# Fitting a nanobody to the helices of a UPF0235 protein

A glycine sits just past the end of a helix in UPF0235 protein ENV50_00220, from an Armatimonadota bacterium, with no side chain to shield its backbone. Around it lie leucines, alanines and a few charged residues, which make up the site for a 119-residue nanobody. All structures and outcomes here are computed, and none rests on a binding measurement.

The target sequence: MAKGGPPKTATVRVRVQPRASTNQVVGVRDGVLCVRLTAPPVEGAANQACVEFVAEALGLRRSQVKIASGQKSRDKVLAVESITQAQLDAALSKLASSMAGAPTSTE

The starting nanobody: QVQLVESGGGLVQAGGSLRLSCGASGTISDAFWVGWYRQASGKQRELVASILFTGTTNYADSVKGRFTISRDNAKNTVYLQMNSLKPEDTAVYYCKANYIEEGGLNFYWGQGTQVTVSS

Predicted starting complex, target first:
């Protein structure tokens, strides 16, 4: 099998709400993946939880997801290896459309 | 409420092949993604392969070129074709499905099927 071309990489912007009762995807707003995490707002714990949960939510390996920026902020950028930006954006768009149209917490 | 059942595991000689199947009580084509994890004795569970609703696949580096995940919507089944098997592929293999449901993402696990590769 021939080797592939240059490594694929993509990014996703993530907004984190810490100290939640459960880990959950809240939705996607303006391309930002909004999540709630049980982890406290302590840099190492929040960053590790964010990477782990986002990887799980999108069907990615933990090792393929890393913090690119925002280590001390609830607004983070994650780098994702081995996926194109178009592929990642398609997953985010599905979340946005499927979650925005549902009455999630009001029923 | 989705139940997943794996099948196709067993004992195989190094270099051999197996195909794992994951059947679901819910509709597989509605899953946001479906994947296979494995857990070797004394190791953490790791994602081996996943397939998104778009058909985009993702593989662990250790299995690229040898394993293929596929989905057959007519049979409501996800497969993991495992070729050129090595002793280090020995593990319990688990199917996992993720659905976008009211209240967010819901994850479902199968009970696992043992794969043993002898040298």
């Amino acid at each position: 099998m021939a080797k592939g071309g240059p490594p694929k990489t993509a990014t996703v912007r993530v907004r984190v709400q810490p100290r939640a009762s459960t880990n959950q995807v809240v939705g996607v707003r303006d391309g930002v993946l909004c999540v709630r995490l049980t982890a406290p707002p302590v840099e190492g714990a929040a960053n590790q939880a964010c990477v782990e949960f986002v990887a799980e939510a999108l069907g990615l390996r933990r090792s393929q997801v890393k913090i690119a920026s925002g280590q001390k902020s609830r607004d983070k950028v994650l780098a994702v290896e081995s996926i194109t930006q178009a592929q990642l954006d398609a997953a985010l768009s599905k979340l946005a459309s499927s979650m925005a149209g549902a009455p999630t917490s009001t029923e | 409420q989705v139940q997943l059942v794996e099948s196709g595991g067993g004992l195989v000689q190094a270099g051999g092949s197996l195909r794992l199947s994951c059947g679901a009580s819910g509709t597989i084509s509605d899953a946001f993604w479906v994947g296979w994890y494995r857990q070797a004795s004394g190791k953490q569970r790791e994602l081996v392969a996943s397939i998104l609703f778009t058909g985009t696949t993702n593989y662990a580096d250790s299995v690229k070129g040898r394993f293929t995940i596929s989905r057959d919507n007519a049979k409501n089944t996800v497969y993991l074709q495992m070729n050129s098997l090595k002793p280090e592929d020995t593990a319990v293999y688990y199917c996992k499905a993720n659905y976008i449901e009211e209240g967010g993402l819901n994850f479902y696990w199968g009970q696992g099927t043992q794969v043993t590769v002898s040298s």

Numbering is sequential along each chain, with no antibody scheme. Every mutation is in the nanobody, and each variant is built on and compared with the template, the best design so far.

## 1. What happens with T56→N and Y59→R?

This CDR2 pair is predicted to weaken binding sharply. The nanobody's T56 rests against target Q87, which asparagine only grazes. Position 59 keeps its hydrogen bond to target R61, as that bond uses the backbone. Losing threonine's packing or adding a positive charge near R61 could be responsible.

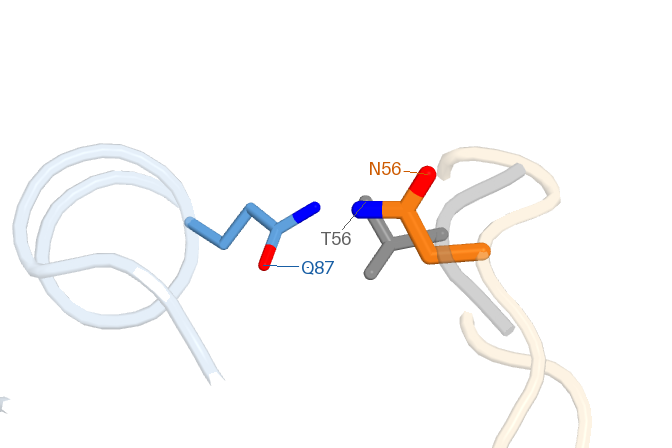
T56→N beside target Q87, with the old side chain gray, the new one orange and the target's residues blue. Each close-up shows one of several predicted models, with close polar atoms joined by dashes; the text goes by what most predictions agree on, which may be fewer bonds.

## 2. How do S29→A and G103→R fare?

They are predicted to strengthen binding, and the variant becomes the template. Position 29 in CDR1 has no steady contact before or after. In CDR3, arginine just brushes target Q24 and V25, where glycine held nothing. Such light contact does little to explain the gain.

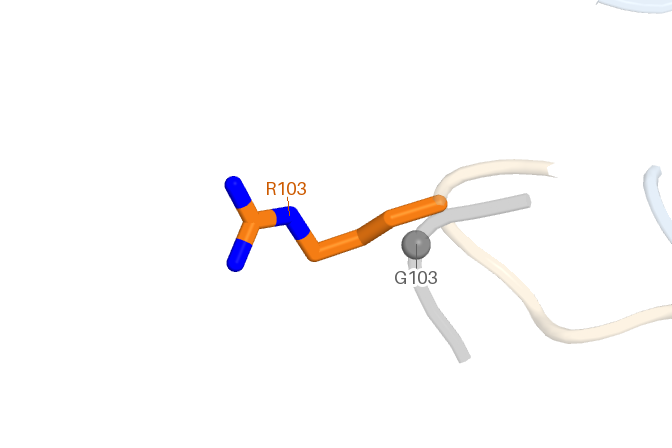
G103→R, with no target residue close enough to be drawn.

## 3. What comes of T54→L and N58→Y?

Predicted binding falls steeply, and no reliable pose emerges. In the template's CDR2, T54 skims target A90, while N58 hydrogen-bonds to target R61 and Q64. A tyrosine ring may be unable to reproduce the small amide's bonds, though the bulkier leucine could also interfere.

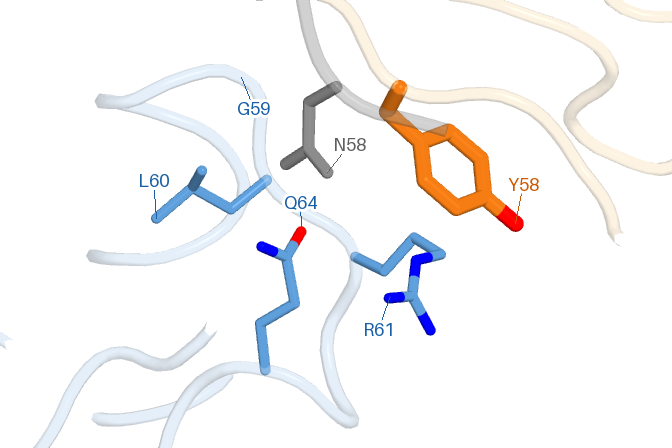
N58→Y with target G59, L60, R61 and Q64.

## 4. What do E102→R and G104→R do?

Together they are predicted to strengthen binding, and both are carried forward. CDR3 position 102 gives up its contact with target A102, while position 104 goes from grazing target V25 and M99 to a salt bridge with target E107.

Nearby, the nanobody's R103 settles against target M99 and G101, its N98 bonds to the backbone of target A57, and its I100 leaves target K94. The benefit may come from this resettling of the loop rather than from any one contact.

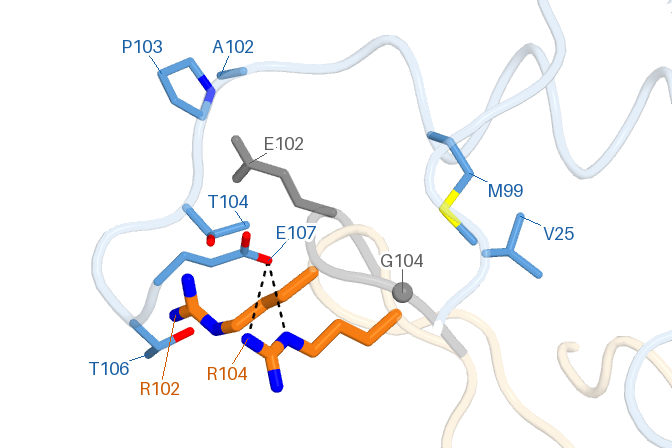
G104→R and E102→R with target V25, M99, A102 and E107.

## 5. Where do S50→I and L105→I lead?

They lead to much weaker predicted binding. In CDR2, S50 hydrogen-bonds to the backbone of target G59, the glycine beyond the helix; isoleucine touches it but has no hydroxyl to offer. CDR3 position 105 stays on target V25 and A57, trading M99 for target F53.

The nanobody's W33, L47 and T56 also lose packing against target L58, L60 and Q87, respectively. A larger residue at 50 may be prying the surfaces apart.

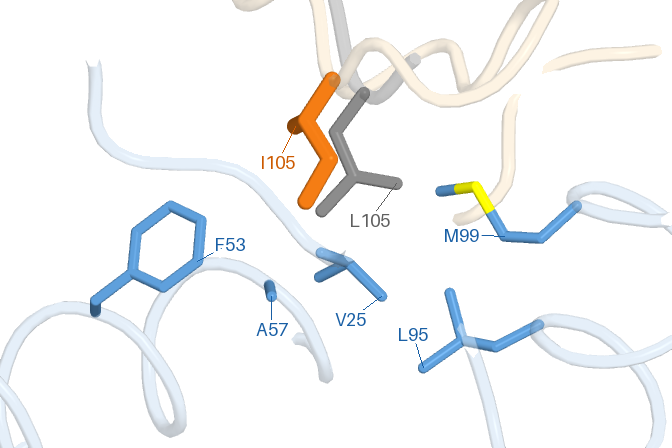
L105→I among target V25, F53, A57 and M99.

## 6. What follows from R103→L and F107→M?

Predicted binding hardly moves, so the template stays. Leucine keeps arginine's packing on target M99 and A102 but loses G101. At CDR3 position 107, methionine extends the contact with target E56 to F53 and A57. Despite these shifts and new backbone hydrogen bonds elsewhere, there is no net gain, suggesting that both positions have some latitude.

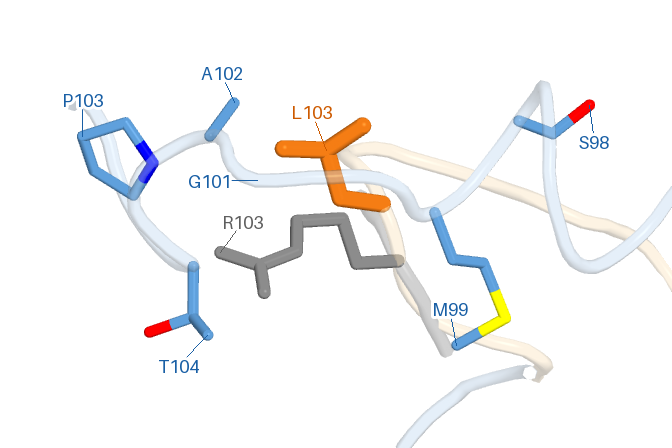
R103→L near target M99, G101 and A102.

## 7. How does the design respond to N98→A and E101→I?

The pair is predicted to strengthen binding and enters the template. Alanine gives up the hydrogen bond from N98 to the backbone of target A57, and position 101 has no steady contact either way. Elsewhere in CDR3, F107 gains target F53 while L105 loses target M99. The contacts offer no clear explanation, though a change in the loop's preferred shape is possible.

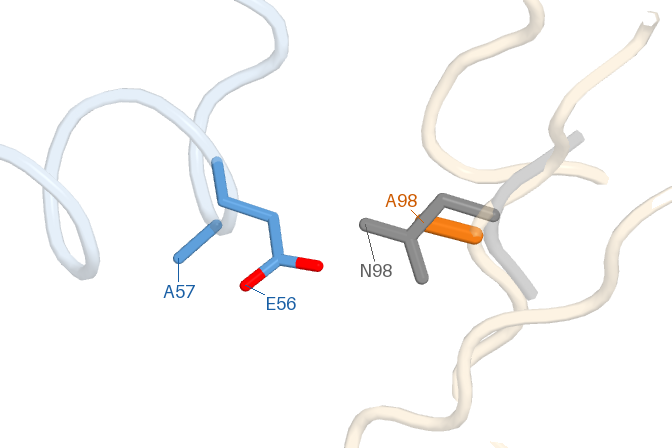
N98→A beside target E56 and A57.

## 8. What if the charges flip, with R102→E and R104→E?

Binding is predicted to stay about the same, and the arginines remain. Position 102 has no steady partner in either form. In this template R104 only brushes target Q24 and M99, and glutamate still brushes M99. Tolerance of a full reversal suggests that positive charge here, including the earlier salt bridge, matters little.

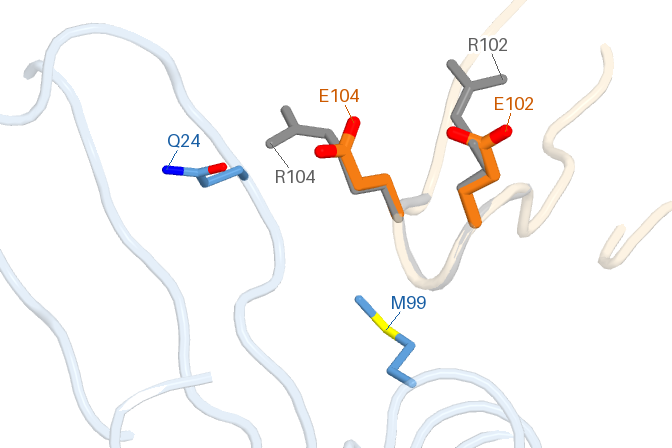
R104→E and R102→E with target Q24 and M99.

## 9. What is the effect of W33→R and I100→F?

The variant is predicted to weaken binding greatly, with no dependable placement on the target. W33 in CDR1 hydrogen-bonds to the backbone of target E56 and A57 while lying against L58 and G59. Arginine can donate hydrogen bonds but lacks tryptophan's broad, rigid ring. Phenylalanine may also crowd the spot where CDR3's I100 meets target L95 and S98.

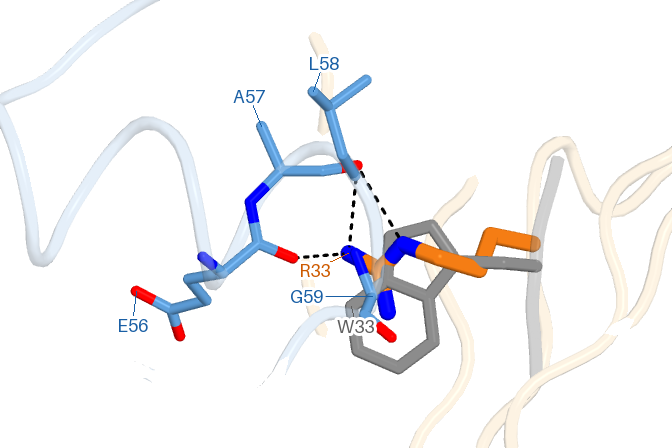
W33→R with target E56, A57, L58 and G59.

## 10. What do R104→H and L105→F bring?

They leave predicted binding essentially level, and neither is kept. Histidine rests on target P103, where arginine had only glancing contacts with Q24 and M99. Phenylalanine retains leucine's hold on target V25 and A57 and adds L95 and M99. This greasy patch seems to have room for a ring without rewarding it.

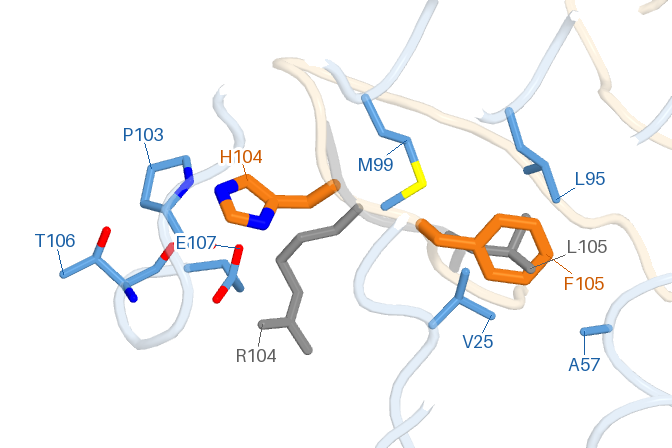
L105→F and R104→H with target V25, A57, L95, M99 and P103.

## 11. How do F53→Y and I100→M play out?

A large loss of binding is predicted, and the nanobody adopts a different pose. Its F53, in CDR2, lies on target A90, A91 and K94, whereas tyrosine ends up at V28 and G31. Position 100 moves from target L95 and S98 to V25, A57 and L58. The added hydroxyl may suit the alanine surface poorly, but methionine could also drive the shift.

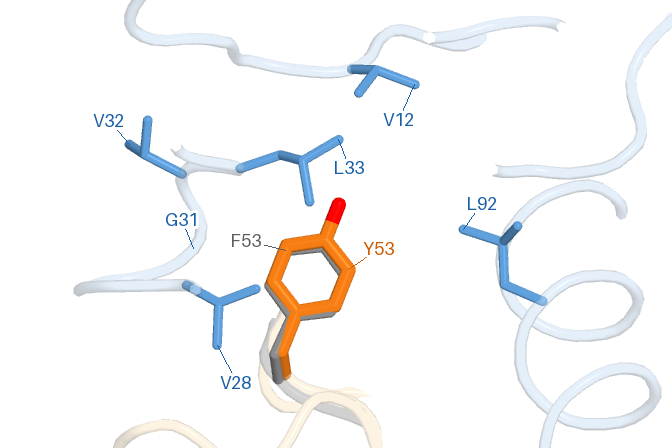
F53→Y with target V28 and G31, the old binder laid onto the new pose.

## 12. What results from F32→I and S50→N?

These mutations are predicted to weaken binding considerably. CDR1's F32 spans target L58, A91, K94 and L95, while isoleucine reaches only K94 and L95. Asparagine preserves the bond to target G59, yet the nanobody's W33 loses its bond to target A57, and L47 and T56 lose their packing.

New contacts elsewhere do not compensate. L47 and T56 also let go in the S50→I variant, hinting that size matters at position 50.

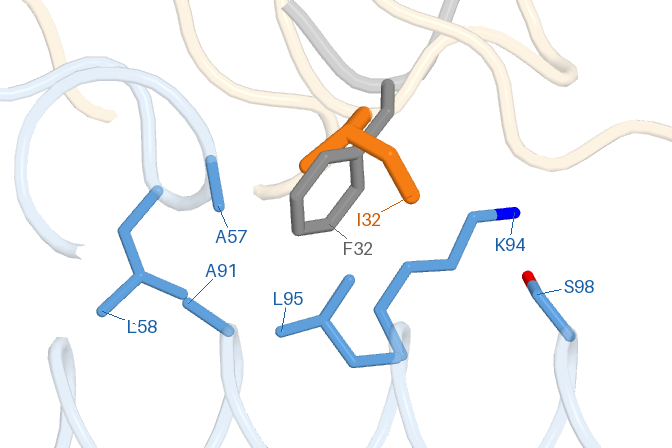
F32→I among target L58, A91, K94 and L95.

## 13. What about W33→K and R103→V?

Predicted binding drops heavily, leaving no trustworthy pose. Lysine cannot match the flat surface that W33 lays over target L58 and G59. Valine removes the arginine that packs on target M99 and A102 and bonds to the G101 backbone. Since leucine was tolerated at 103, tryptophan's loss is the likelier cause.

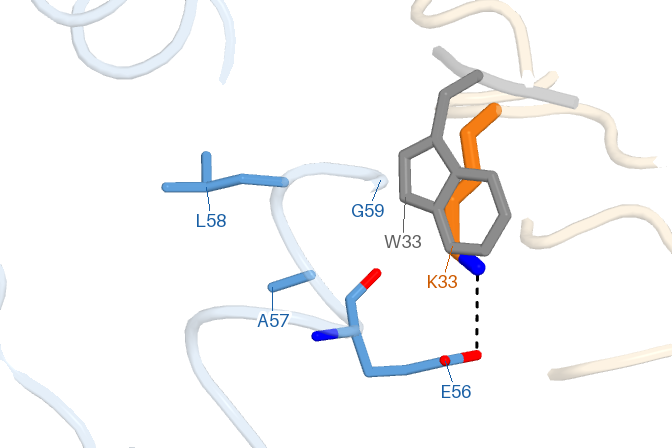
W33→K beside target E56, A57, L58 and G59.

## 14. What do F32→D and S50→Y change?

The model predicts far weaker binding and cannot settle on a pose. Aspartate puts a charge where F32 covers target L58, A91 and L95, and tyrosine puts a large ring where serine meets the target's G59 backbone. Either could plausibly disrupt the fit.

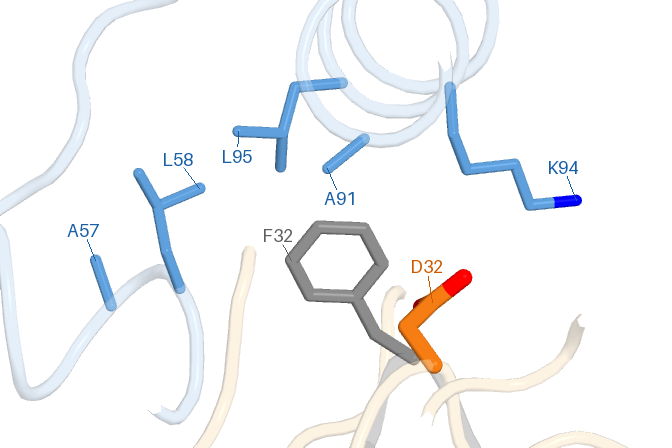
F32→D with target L58, A91, K94 and L95, the variant laid onto the earlier design's pose.

## 15. How do A29→S and R104→Q compare?

No real change in binding is predicted, and the template stands. Position 29 still has no steady contact, and glutamine skims target M99 much as arginine does. Restoring serine at no apparent cost suggests that G103→R supplied the gain in variant 2, although the surrounding sequence now differs.

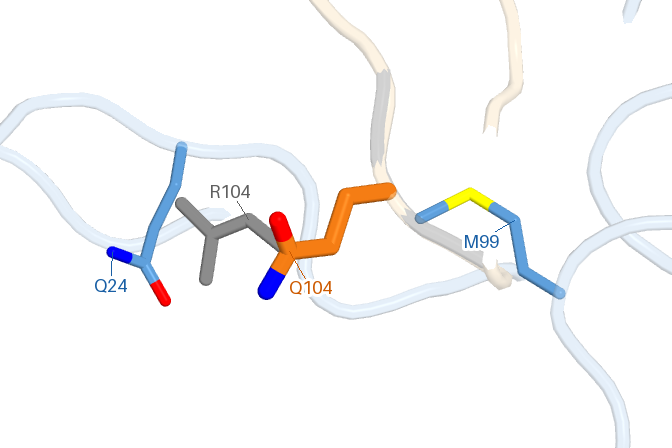
R104→Q near target Q24 and M99.

## 16. What happens with F53→D and R103→L?

This combination is predicted to weaken binding severely, and no convincing pose is found. Leucine cannot make the side-chain hydrogen bond to target G101, but it was tolerated in variant 6. That points toward aspartate, whose small, charged side chain is a poor substitute for a ring lying on target A90, A91 and K94.

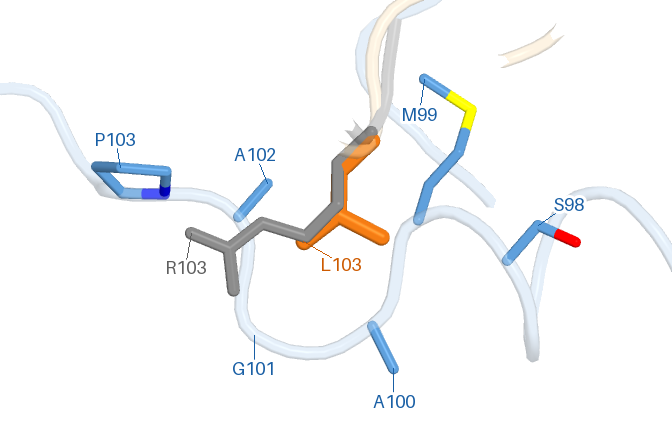
R103→L with target M99, G101 and A102, the variant laid onto the earlier design's pose.

## 17. What comes of L52→Y and F53→L?

Binding is predicted to be much weaker, with the pose unresolved. The nanobody's L52 only grazes target L58, Q87 and A91, and tyrosine may not fit there. Leucine keeps position 53 hydrophobic but may cover the A90 and A91 surface less well than a flat ring.

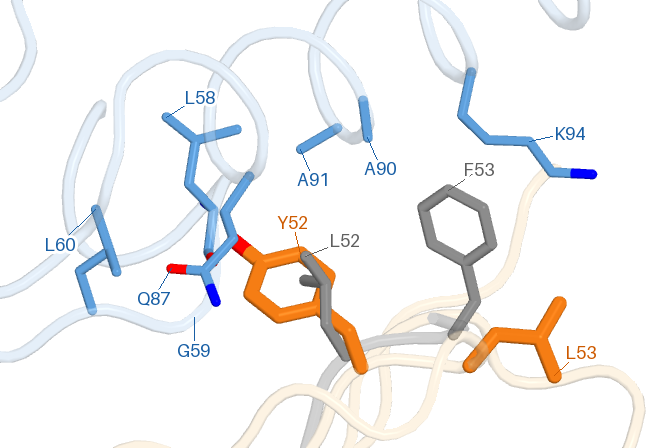
F53→L and L52→Y with target L58, Q87, A90, A91 and K94, the variant laid onto the earlier design's pose.

## What this target wants

The best design is variant 7, which carries S29→A, N98→A, E101→I, E102→R, G103→R and G104→R. It has a confidently modelled interface and is predicted to bind far more strongly than the start.

Its sequence: QVQLVESGGGLVQAGGSLRLSCGASGTIADAFWVGWYRQASGKQRELVASILFTGTTNYADSVKGRFTISRDNAKNTVYLQMNSLKPEDTAVYYCKAAYIIRRRLNFYWGQGTQVTVSS

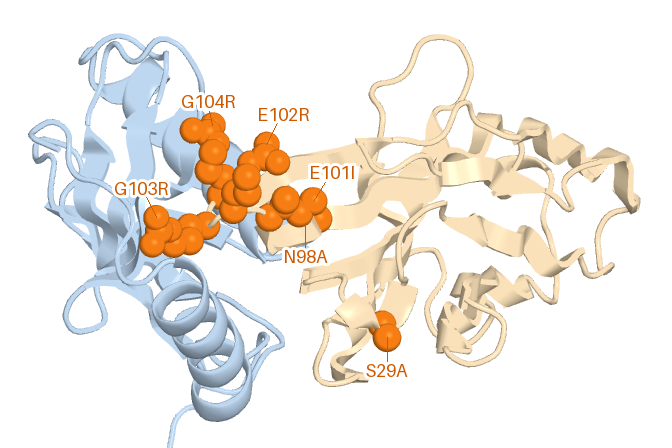
The final complex, with the target pale blue, the binder pale orange and side chains that differ from the start as orange spheres.

The predictions favor an aromatic core on the nanobody: F32 over target L58, A91, K94 and L95, F53 over A90, A91 and K94, and W33 bonded to the backbone of E56 and A57. Beside it they favor compact polar residues, with S50 at target G59, T56 at Q87 and N58 at R61 and Q64. Framework L47 on target L60 and R61, and K96 paired with target E56, persist from the start, though neither is tested.

In CDR3, the favored pattern is I100 on target L95 and S98, hydrophobic side chains at 105 and 107, and arginine or leucine at 103 against target M99. The predicted gains come with changes in this loop, yet charge at 102 and 104 seems largely free to vary.

The changes to avoid are replacing the core aromatics, especially with charged residues, and adding bulk at 50 or 58. Because the mutations come in pairs, these preferences remain inferences about each position.